# Mutating a minibinder against a Pseudobutyrivibrio DUF3284 protein

The target was a DUF3284 domain-containing protein from Pseudobutyrivibrio.

Target sequence: MKISRTLTITTDEFFDYLENQLLKIANDNLDEEQEAYTNSDIQEGFCIIQNRDTDINKVELLINKYKKGEFYEATASSLTDSYRMSYLITPKDDNILVDYEQVNLNNFQAESKGFFAKLGEALYLSRMSNSLYDVERAVLKARAN

Starting minibinder: MRSAGSDFLMPYRYPANPTPESYLAELRELLRESRENGDEEDEARLAALLPILEAAIRREEARRRR

Folding the sequences together gives this model.
């Protein structure tokens, strides 16, 4: 599943926001005795565990590939499913083109059959679009401060 | 409560037990959000799906009653 959007922010702003949100997730889920992660930890092989206290809700996020300013790929895994996600960022003057892709690793045929399955895909595209506009708004708000 | 700032880092997961009513509720919510964002292309796409979903729900209800 793929979506592309143009955001009115810079490449550096997108990746700084991405890293800050990754660190927030990683550091909010630490054991009490662990030292906090920093931006230098964000690289291929970095692994974040969210909701580690419950096996049902536990999500593992593993960075597969990271080139700051250009590309981010990760695998999100739970008990029941696994998804590969990627962001490819292309600068466009003062803006960026954001190319997002998500692949269900349990079923490489990401296709859906029937009306309700196709409806779900259309709703997903809209949800992802809203998430990207939320990133844009958060970055623009941070500029004003 | 969801962290809105990190939703873009997590995959969308298809609901385990979707119902026609749950799809309709989600479509209406996304339509409101697309309007709020000024996303005219997405709004048009979602608005076109609304009558189609409502018709599909009515056909399914009629089929169940036979």
């Amino acid at each position: 599943m793929k979506i592309s959007r143009t955001l009115t922010i810079t490449t550096d702003e997108f990746f700084d926001y991405l890293e800050n949100q990754l660190l927030k997730i990683a550091n909010d889920n630490l054991d009490e005795e662990q030292e906090a992660y920093t931006n230098s930890d964000i690289q291929e092989g970095f692994c974040i565990i969210q909701n580690r206290d419950t096996d049902i809700n536990k999500v593992e996020l593993l960075i597969n590939k990271y080139k700051k300013g250009e590309f981010y790929e990760a695998t999100a895994s739970s008990l029941t499913d696994s998804y590969r996600m990627s962001y490819l960022i292309t600068p466009k003057d003062d803006n960026i083109l954001v190319d997002y892709e998500q692949v269900n690793l349990n079923n490489f045929q990401a296709e859906s059959k029937g009306f309700f399955a196709k409806l779900g895909e259309a709703l997903y595209l809209s949800r992802m679009s809203n998430s990207l506009y939320d990133v844009e708004r958060a970055v623009l708000k941070a500029r004003a401060n | 409560m969801r962290s809105a700032g990190s939703d873009f880092l997590m995959p969308y997961r298809y609901p385990a037990n979707p119902t026609p009513e749950s799809y309709l509720a989600e479509l209406r919510e996304l339509l409101r959000e697309s309007r709020e964002n000024g996303d005219e292309e997405d709004e048009a796409r979602l608005a076109a799906l609304l009558p189609i979903l409502e018709a599909a729900i009515r056909r399914e209800e009629a089929r169940r009653r036979r």

All structures and outcomes here are computed predictions, untested by experiment.

## p.Ala56Val

Ala56, in the binder's second helix, lay against target Phe115. Under p.Ala56Val, predicted affinity moved upward, and the variant became the working design. Valine rested on target Phe116 instead, and its extra methyl groups probably covered more of this aromatic patch.

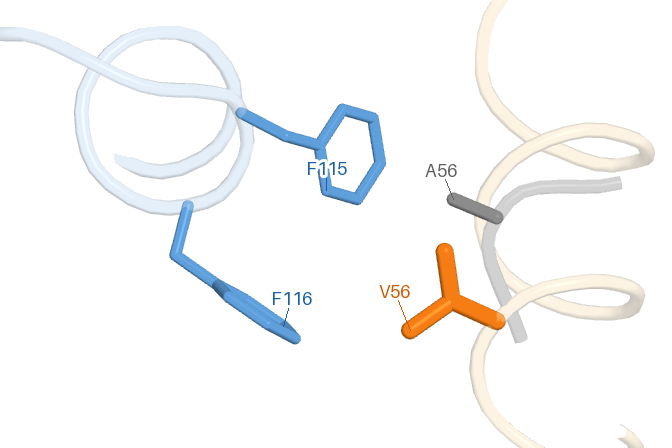
p.Ala56Val beside target Phe115 and Phe116, with the old side chain gray, the new one orange and target residues blue. Each close-up shows one of several predicted models, with close polar atoms joined by dashes; the text goes by what most predictions agree on, which may be fewer bonds.

## p.Leu30Met/p.Leu46Tyr

Leu30, in the binder's first helix, touched target Leu123, Ser126 and Arg127, while Leu46, in the second, also met Ser126. With both mutations included, the binder was predicted to underperform the working design badly. No reliable binding mode emerged. Tyrosine may have crowded the space between the helices and the target, though methionine could share the blame.

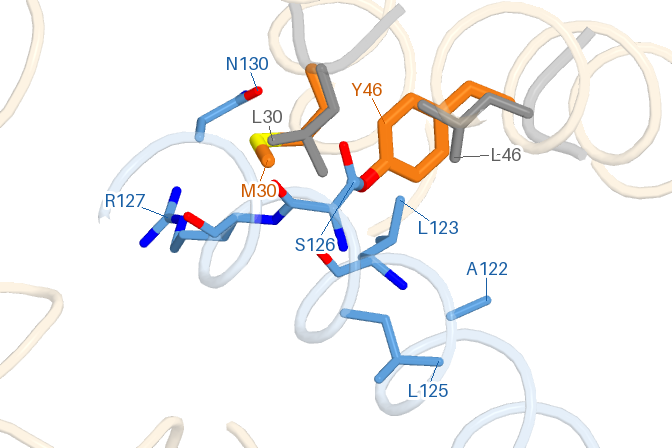
p.Leu30Met/p.Leu46Tyr near target Leu123, Ser126 and Arg127.

## p.Asp7Trp/p.Glu33Asp/p.Asn37Arg

Asp7, in the binder's N-terminal loop, grazed target Ser131. In the first helix, Glu33 and Asn37 hydrogen-bonded to target Asn130, and Asn37 also bonded to Arg137 and lay against Tyr133. In terms of predicted binding, these mutations left the binder on par with the working design, which was retained.

Trp7 reached target Tyr124 and Arg127, while Asp33 only brushed Asn130. Arg37 kept Asn130 and Tyr133 but lost Arg137. Some loop packing also disappeared, so gains and losses may have cancelled.

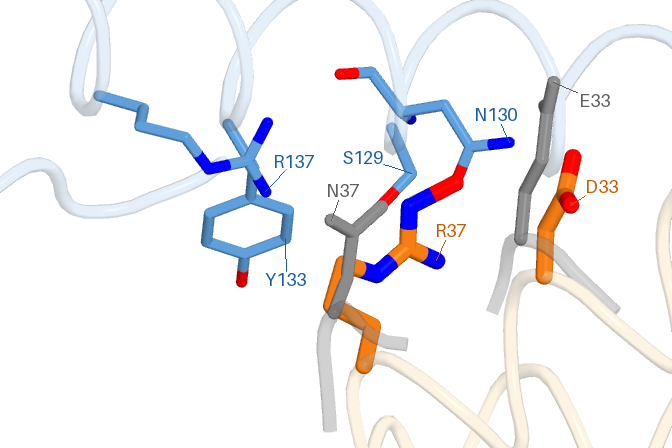
p.Glu33Asp and p.Asn37Arg near target Asn130, Tyr133 and Arg137.

## p.Glu26Lys/p.Leu46Arg

Glu26, in the binder's first helix, touched target Leu123 and formed a salt bridge with Arg127; binder Leu46 met target Ser126. Under this pair, predicted affinity fell steeply. The complex could not be modelled with confidence. Both mutations put positive charge near target Arg127, making repulsion a plausible cause, although their effects were not separated.

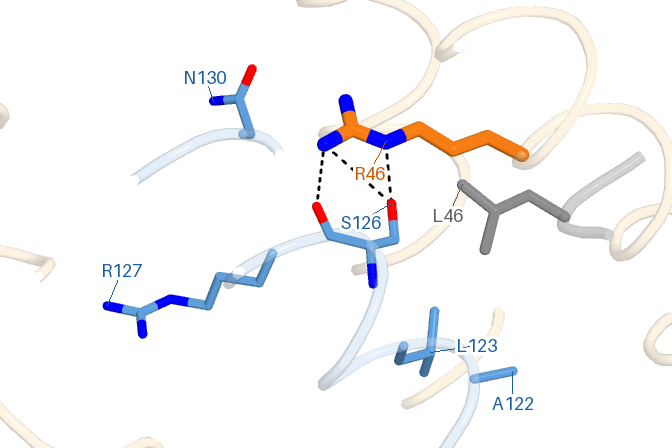
p.Leu46Arg near target Ala122, Ser126 and Arg127.

## p.Leu53Met

Leu53, in the binder's second helix, sat against target Phe115 and Leu119. As long as p.Leu53Met was included, the binder was expected to underperform the working design. Methionine kept target Leu119 but traded Phe115 for Phe116, and binder Glu26 lost its packing against target Arg127. Leucine's compact, branched shape may have suited this hydrophobic patch better.

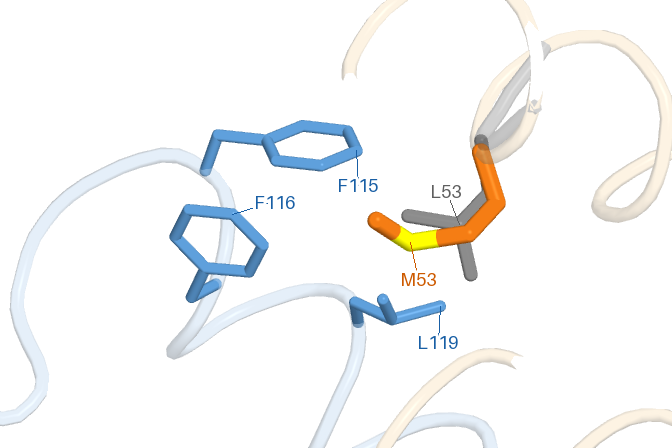
p.Leu53Met beside target Phe115, Phe116 and Leu119, with the old binder laid onto the new pose.

## p.Tyr12Trp

Tyr12, in the binder's loop, leaned on target Tyr124 and Arg127 and made a backbone hydrogen bond to Gln102. For target binding, p.Tyr12Trp presumably left the binder level with the working design, and it was not kept. Tryptophan preserved the packing, while the Gln102 bond and some contacts earlier in the loop disappeared. Either aromatic ring seemed adequate here.

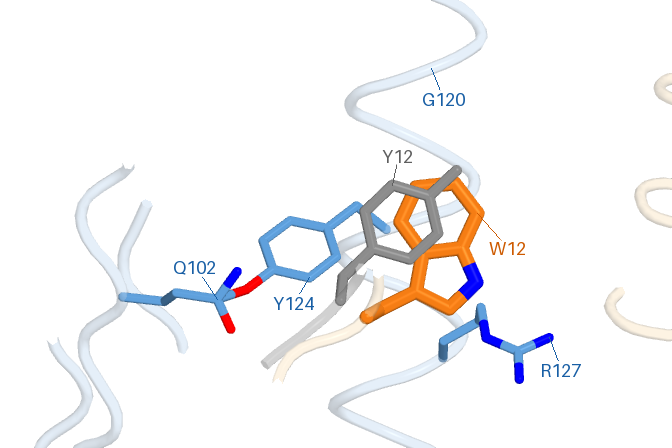
p.Tyr12Trp among target Gln102, Tyr124 and Arg127.

## p.Leu49Ala/p.Leu53Trp

Both leucines, in the binder's second helix, touched target Leu119, and Leu53 also reached Phe115. Under these mutations, computed affinity moved downward. The placement of the variant was uncertain, leaving no dependable contacts to examine. Alanine may have left a gap, or tryptophan may have been too bulky.

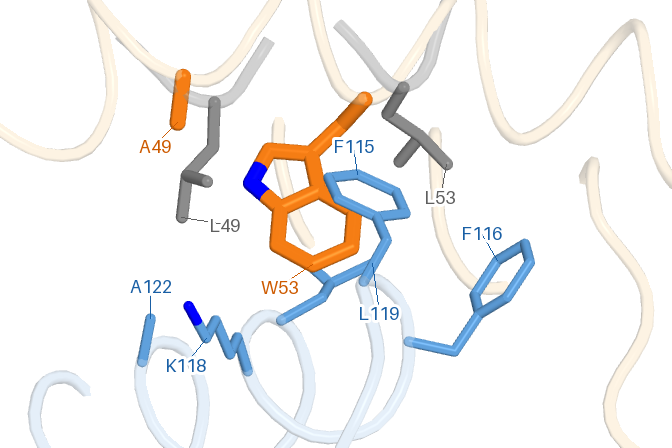
p.Leu49Ala/p.Leu53Trp near target Phe115 and Leu119, with the variant laid onto the earlier design's pose.

## p.Leu9Phe/p.Glu33Asp

Binder Leu9 reached from the loop to target Leu18, Gln21, Leu22 and Tyr72, and binder Glu33 hydrogen-bonded to target Asn130. With this pair included, the binder was predicted to outbind the working design, and it took over that role.

Phe9 gave up target Leu18 but added Ile25, Leu61 and a backbone hydrogen bond to Tyr72. Binder Met10 also gained target Leu61, whereas Asp33 scarcely reached Asn130. Fuller packing of a largely hydrophobic pocket was a plausible explanation, but phenylalanine was not tested alone.

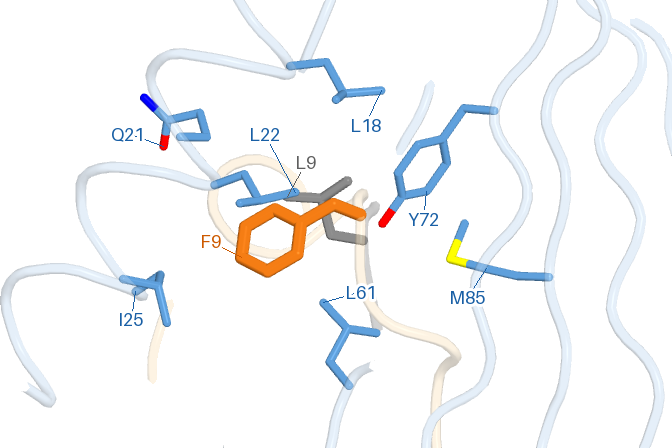
p.Leu9Phe among target Leu22, Ile25, Leu61 and Tyr72.

## p.Met10Gln/p.Tyr14Pro

In the binder's loop, Met10 touched target Leu61, while Tyr14 lay against target Gly120 and Tyr124 and hydrogen-bonded to the Gly120 backbone. In terms of predicted binding, the pair made the binder far inferior to the working design.

Gln10 left Leu61 and made a backbone hydrogen bond to target Tyr124, and Pro14 only skimmed target Tyr83. Binder Tyr12 lost its bonds to target Tyr124 and Arg127. The loop appeared to have rearranged, and this variant alone could not show which mutation was responsible.

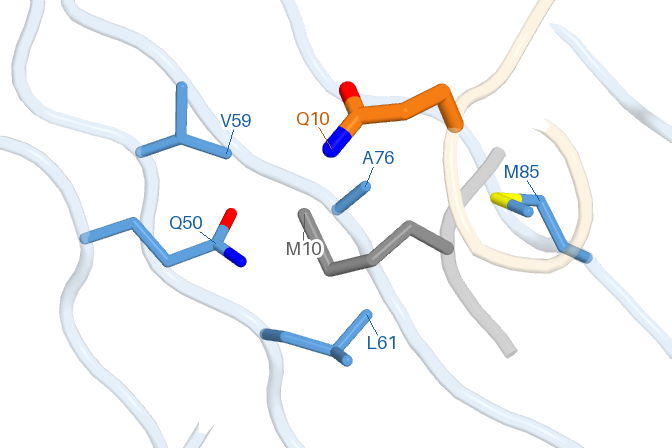
p.Met10Gln near target Gln50, Val59 and Leu61.

## p.Ile52Val

Ile52, in the binder's second helix, rested on target Phe115. Under p.Ile52Val, predicted affinity hardly moved, and isoleucine stayed. Valine made the same contact, suggesting that the extra carbon contributed little.

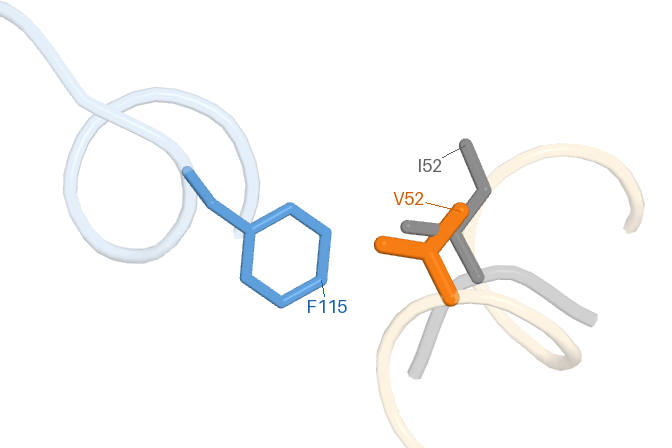
p.Ile52Val beside target Phe115.

## p.Gly5Asn/p.Phe9Thr/p.Glu26Trp

Binder Gly5 had no lasting contact, Phe9 occupied the pocket around target Leu22, Leu61 and Tyr72, and Glu26 paired with target Arg127. With all three mutations, the binder was expected to fall far behind the working design.

Asn5 hydrogen-bonded to target Ser131, but Thr9 kept only Gln21, Leu22 and Ile25. Trp26 lay on target Leu123 and Tyr124 and could form no salt bridge. A small polar residue in the pocket and the missing charge pair could both have contributed.

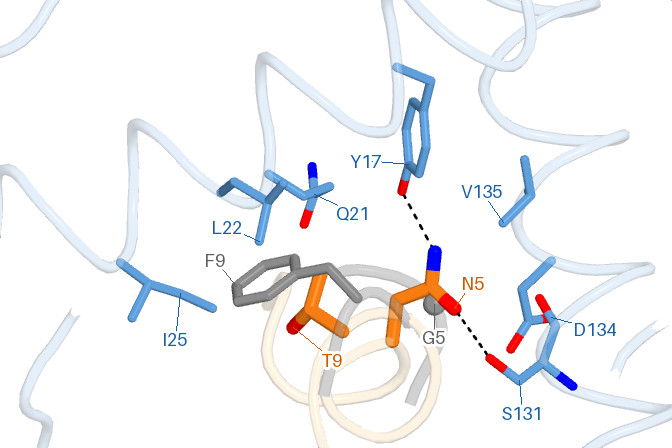
p.Gly5Asn and p.Phe9Thr near target Gln21, Leu22, Ile25 and Ser131.

## p.Asn37Pro/p.Leu46Ile

Binder Asn37 engaged target Asn130, Tyr133 and Arg137, and binder Leu46 touched target Ala122 and Ser126. For target binding, this pair presumably made the binder much inferior to the working design. No trustworthy pose was found. Proline lacks asparagine's hydrogen-bonding groups and can distort a helix, while isoleucine branches closer to the backbone than leucine; either might have spoiled the fit.

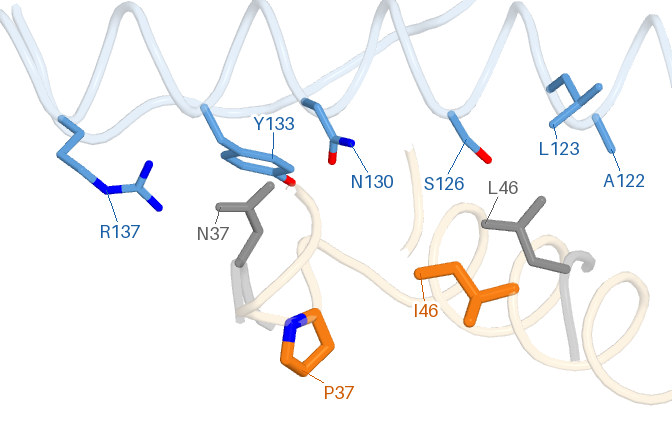
p.Asn37Pro/p.Leu46Ile near target Ala122, Ser126, Asn130, Tyr133 and Arg137.

## p.Glu26Asp/p.Leu30Thr

Both binder residues touched target Leu123 and Arg127, with Glu26 supplying the salt bridge and Leu30 also meeting Ser126. Under these mutations, modelled affinity declined. Asp26 barely reached either partner, and Thr30 lost Arg127. The shorter side chains probably could not span the gap, even though the negative charge remained.

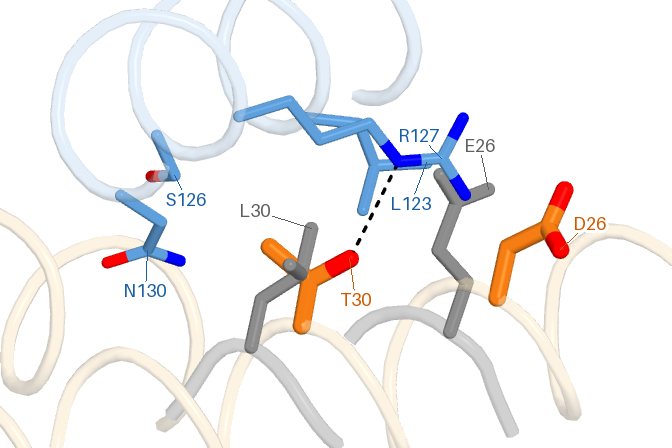
p.Glu26Asp/p.Leu30Thr facing target Leu123, Ser126 and Arg127.

## p.Phe8Val/p.Pro20Glu/p.Leu46Gln

Phe8, in the binder's loop, nestled among target Phe14, Tyr17, Leu18, Gln21, Tyr87 and Val135, with a backbone hydrogen bond to Tyr87. Binder Pro20 grazed target Phe116, and Leu46 met target Ala122 and Ser126. As long as these mutations were included, the binder was predicted to trail the working design by a wide margin.

The model settled on no convincing arrangement. Valine may have underfilled the aromatic pocket, but glutamine also replaced a packing leucine, so no single cause could be assigned.

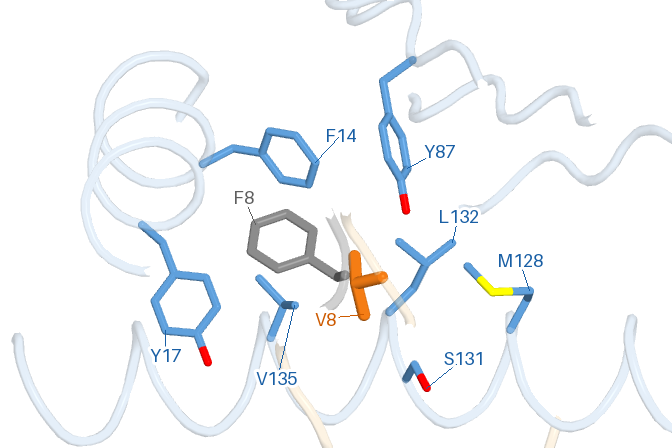
p.Phe8Val among target Phe14, Tyr17, Tyr87 and Val135.

## p.Phe9Ile/p.Pro11Arg

Binder Phe9 extended to target Leu61 and Tyr72, and Pro11, further along the loop, sat on target Ala76, Tyr83, Met85 and Gln102. In terms of predicted binding, the pair put the binder on par with the working design, and neither mutation was carried forward.

Ile9 kept only target Gln21, Leu22 and Ile25, as threonine had, so losing the other pocket contacts was not necessarily costly. Arg11 hydrogen-bonded to target Gln102 and Tyr124, which binder Tyr12 no longer did. Isoleucine's hydrophobicity or arginine's new bonds may have preserved the balance.

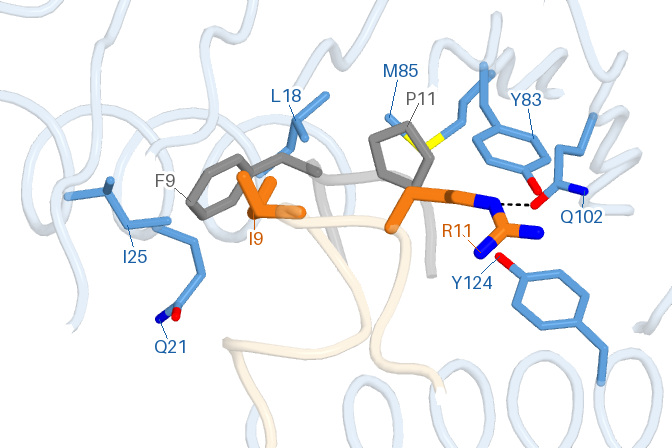
p.Phe9Ile/p.Pro11Arg near target Gln21, Ile25, Tyr83, Gln102 and Tyr124.

## p.Gly5Lys/p.Asn37Gln

Binder Gly5 made no persistent contact, while Asn37 bonded to target Asn130 and Arg137 and lay on Tyr133. Under this pair, predicted affinity dropped sharply. Lys5 found no stable partner, and Gln37 retained only Asn130. Binder Asp39 also lost target Tyr133, and Tyr12 lost hydrogen bonds. Weaker packing on Tyr133 may have mattered, though lysine could also have disturbed the loop.

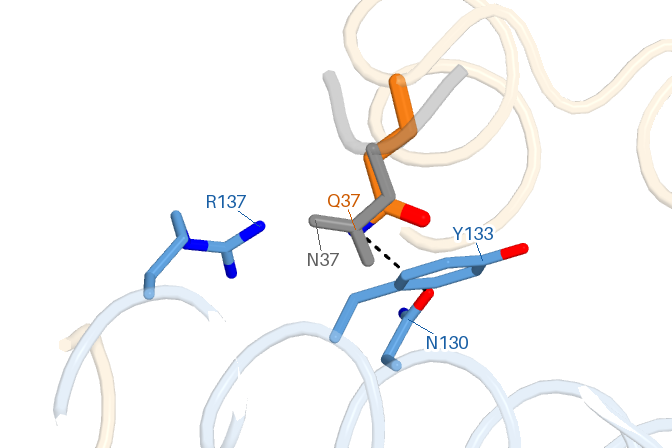
p.Asn37Gln near target Asn130, Tyr133 and Arg137.

## p.Tyr14Pro/p.Ile52Glu/p.Val56His

Binder Tyr14 touched target Gly120 and Tyr124. In the second helix, Ile52 and Val56 rested on target Phe115, and Val56 also on Phe116. With these mutations included, the binder was expected to outbind the working design, and all three were carried forward.

Pro14 settled against target Tyr83 and Tyr124, Glu52 still touched Phe115, and His56 lay on Phe116. Binder Leu49 gained target Lys118. Proline may have stiffened the loop, and histidine offered a ring to an aromatic partner, but the credit could not be divided.

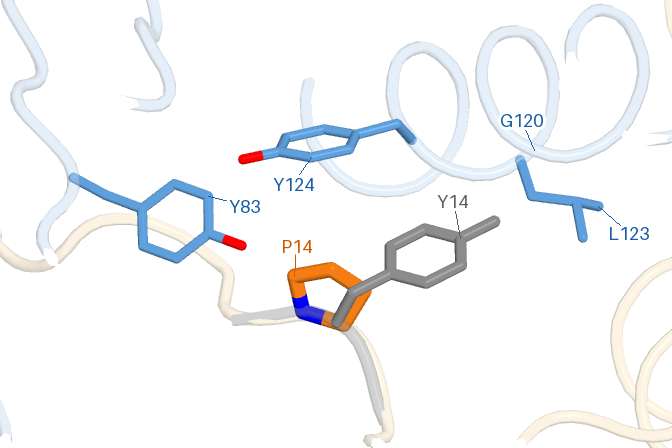
p.Tyr14Pro near target Tyr83, Gly120 and Tyr124.

## p.Met10Gln

Binder Met10 now lay against target Gln50, Val59 and Leu61. For target binding, p.Met10Gln presumably made the binder far inferior to the working design.

Glutamine again abandoned this site and made a backbone hydrogen bond to target Tyr124, while binder Phe9 lost its bond to target Tyr72. Methionine's nonpolar chain probably anchored the loop in a way an amide could not. Since Pro14 was already present, this also pointed to glutamine as the main liability in the earlier pair.

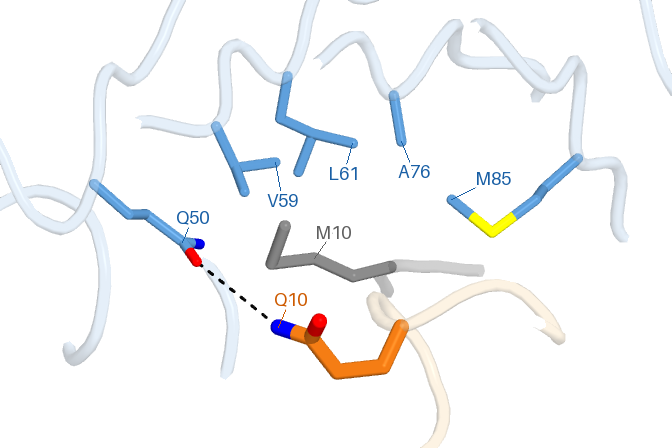
p.Met10Gln beside target Gln50, Val59 and Leu61.

## p.Asn37Ser

Binder Asn37 still hydrogen-bonded to target Asn130 and Arg137 and touched Tyr133. Under p.Asn37Ser, predicted affinity moved downward. Serine only brushed these three residues and was probably too short to engage them. The much longer arginine, tolerated earlier alongside other mutations, had still held Asn130 and Tyr133.

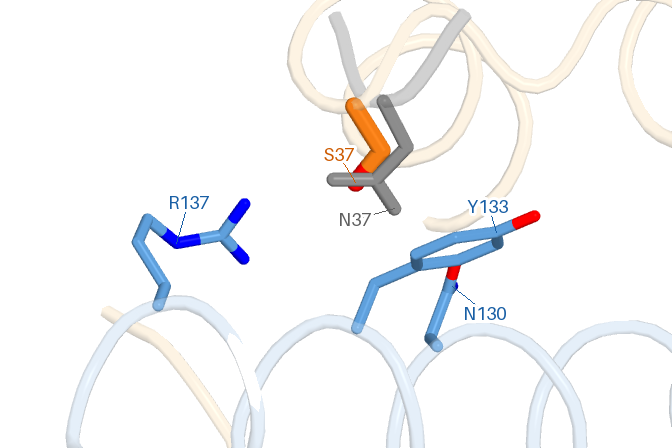
p.Asn37Ser facing target Asn130, Tyr133 and Arg137.

## The final design

The best design carried p.Leu9Phe/p.Tyr14Pro/p.Glu33Asp/p.Ile52Glu/p.Ala56His, with position 56 having passed through valine. It was predicted to bind far better than the starting design, and its interface was modelled with confidence.

Final sequence: MRSAGSDFFMPYRPPANPTPESYLAELRELLRDSRENGDEEDEARLAALLPELEAHIRREEARRRR

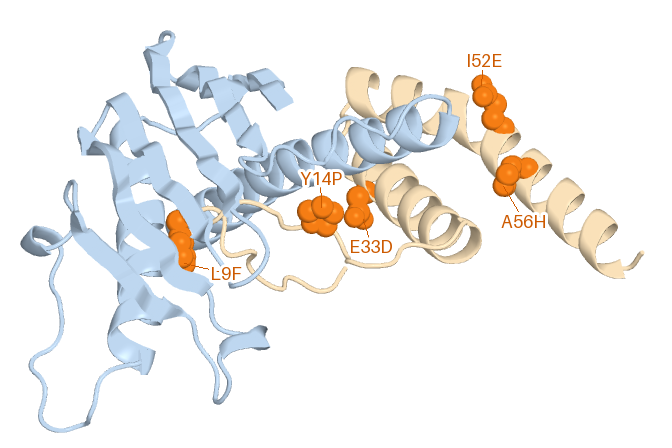
The whole final complex, with the target pale blue, the binder pale orange and side chains that differ from the start as orange spheres.

## What this target wants from a binder

In the binder's loop, the predictions favored hydrophobic anchors: Phe8 in the pocket around target Tyr17 and Tyr87, phenylalanine or possibly isoleucine at position 9, and Met10 against target Val59 and Leu61. Glutamine at position 10 was the clearest single change to avoid. Either tyrosine or tryptophan suited position 12, and proline fitted at position 14.

Along the binder's first helix, they favored Glu26 opposite target Arg127, Leu30 on target Leu123, and Asn37 reaching target Asn130 and Tyr133. Variants that shortened these side chains or removed the negative charge at position 26 lost predicted affinity, although only p.Asn37Ser was tested alone. The hydrogen bond from binder position 33 appeared dispensable.

In the second helix, they favored keeping Leu46, Leu49 and Leu53 against the target surface running from Phe115 to Ser126. Every variant that replaced Leu46 was predicted to bind far worse, though each carried other mutations, and even methionine was disfavored at position 53. Binder position 52 was permissive, while position 56 did better with valine or histidine reaching target Phe116 than with alanine.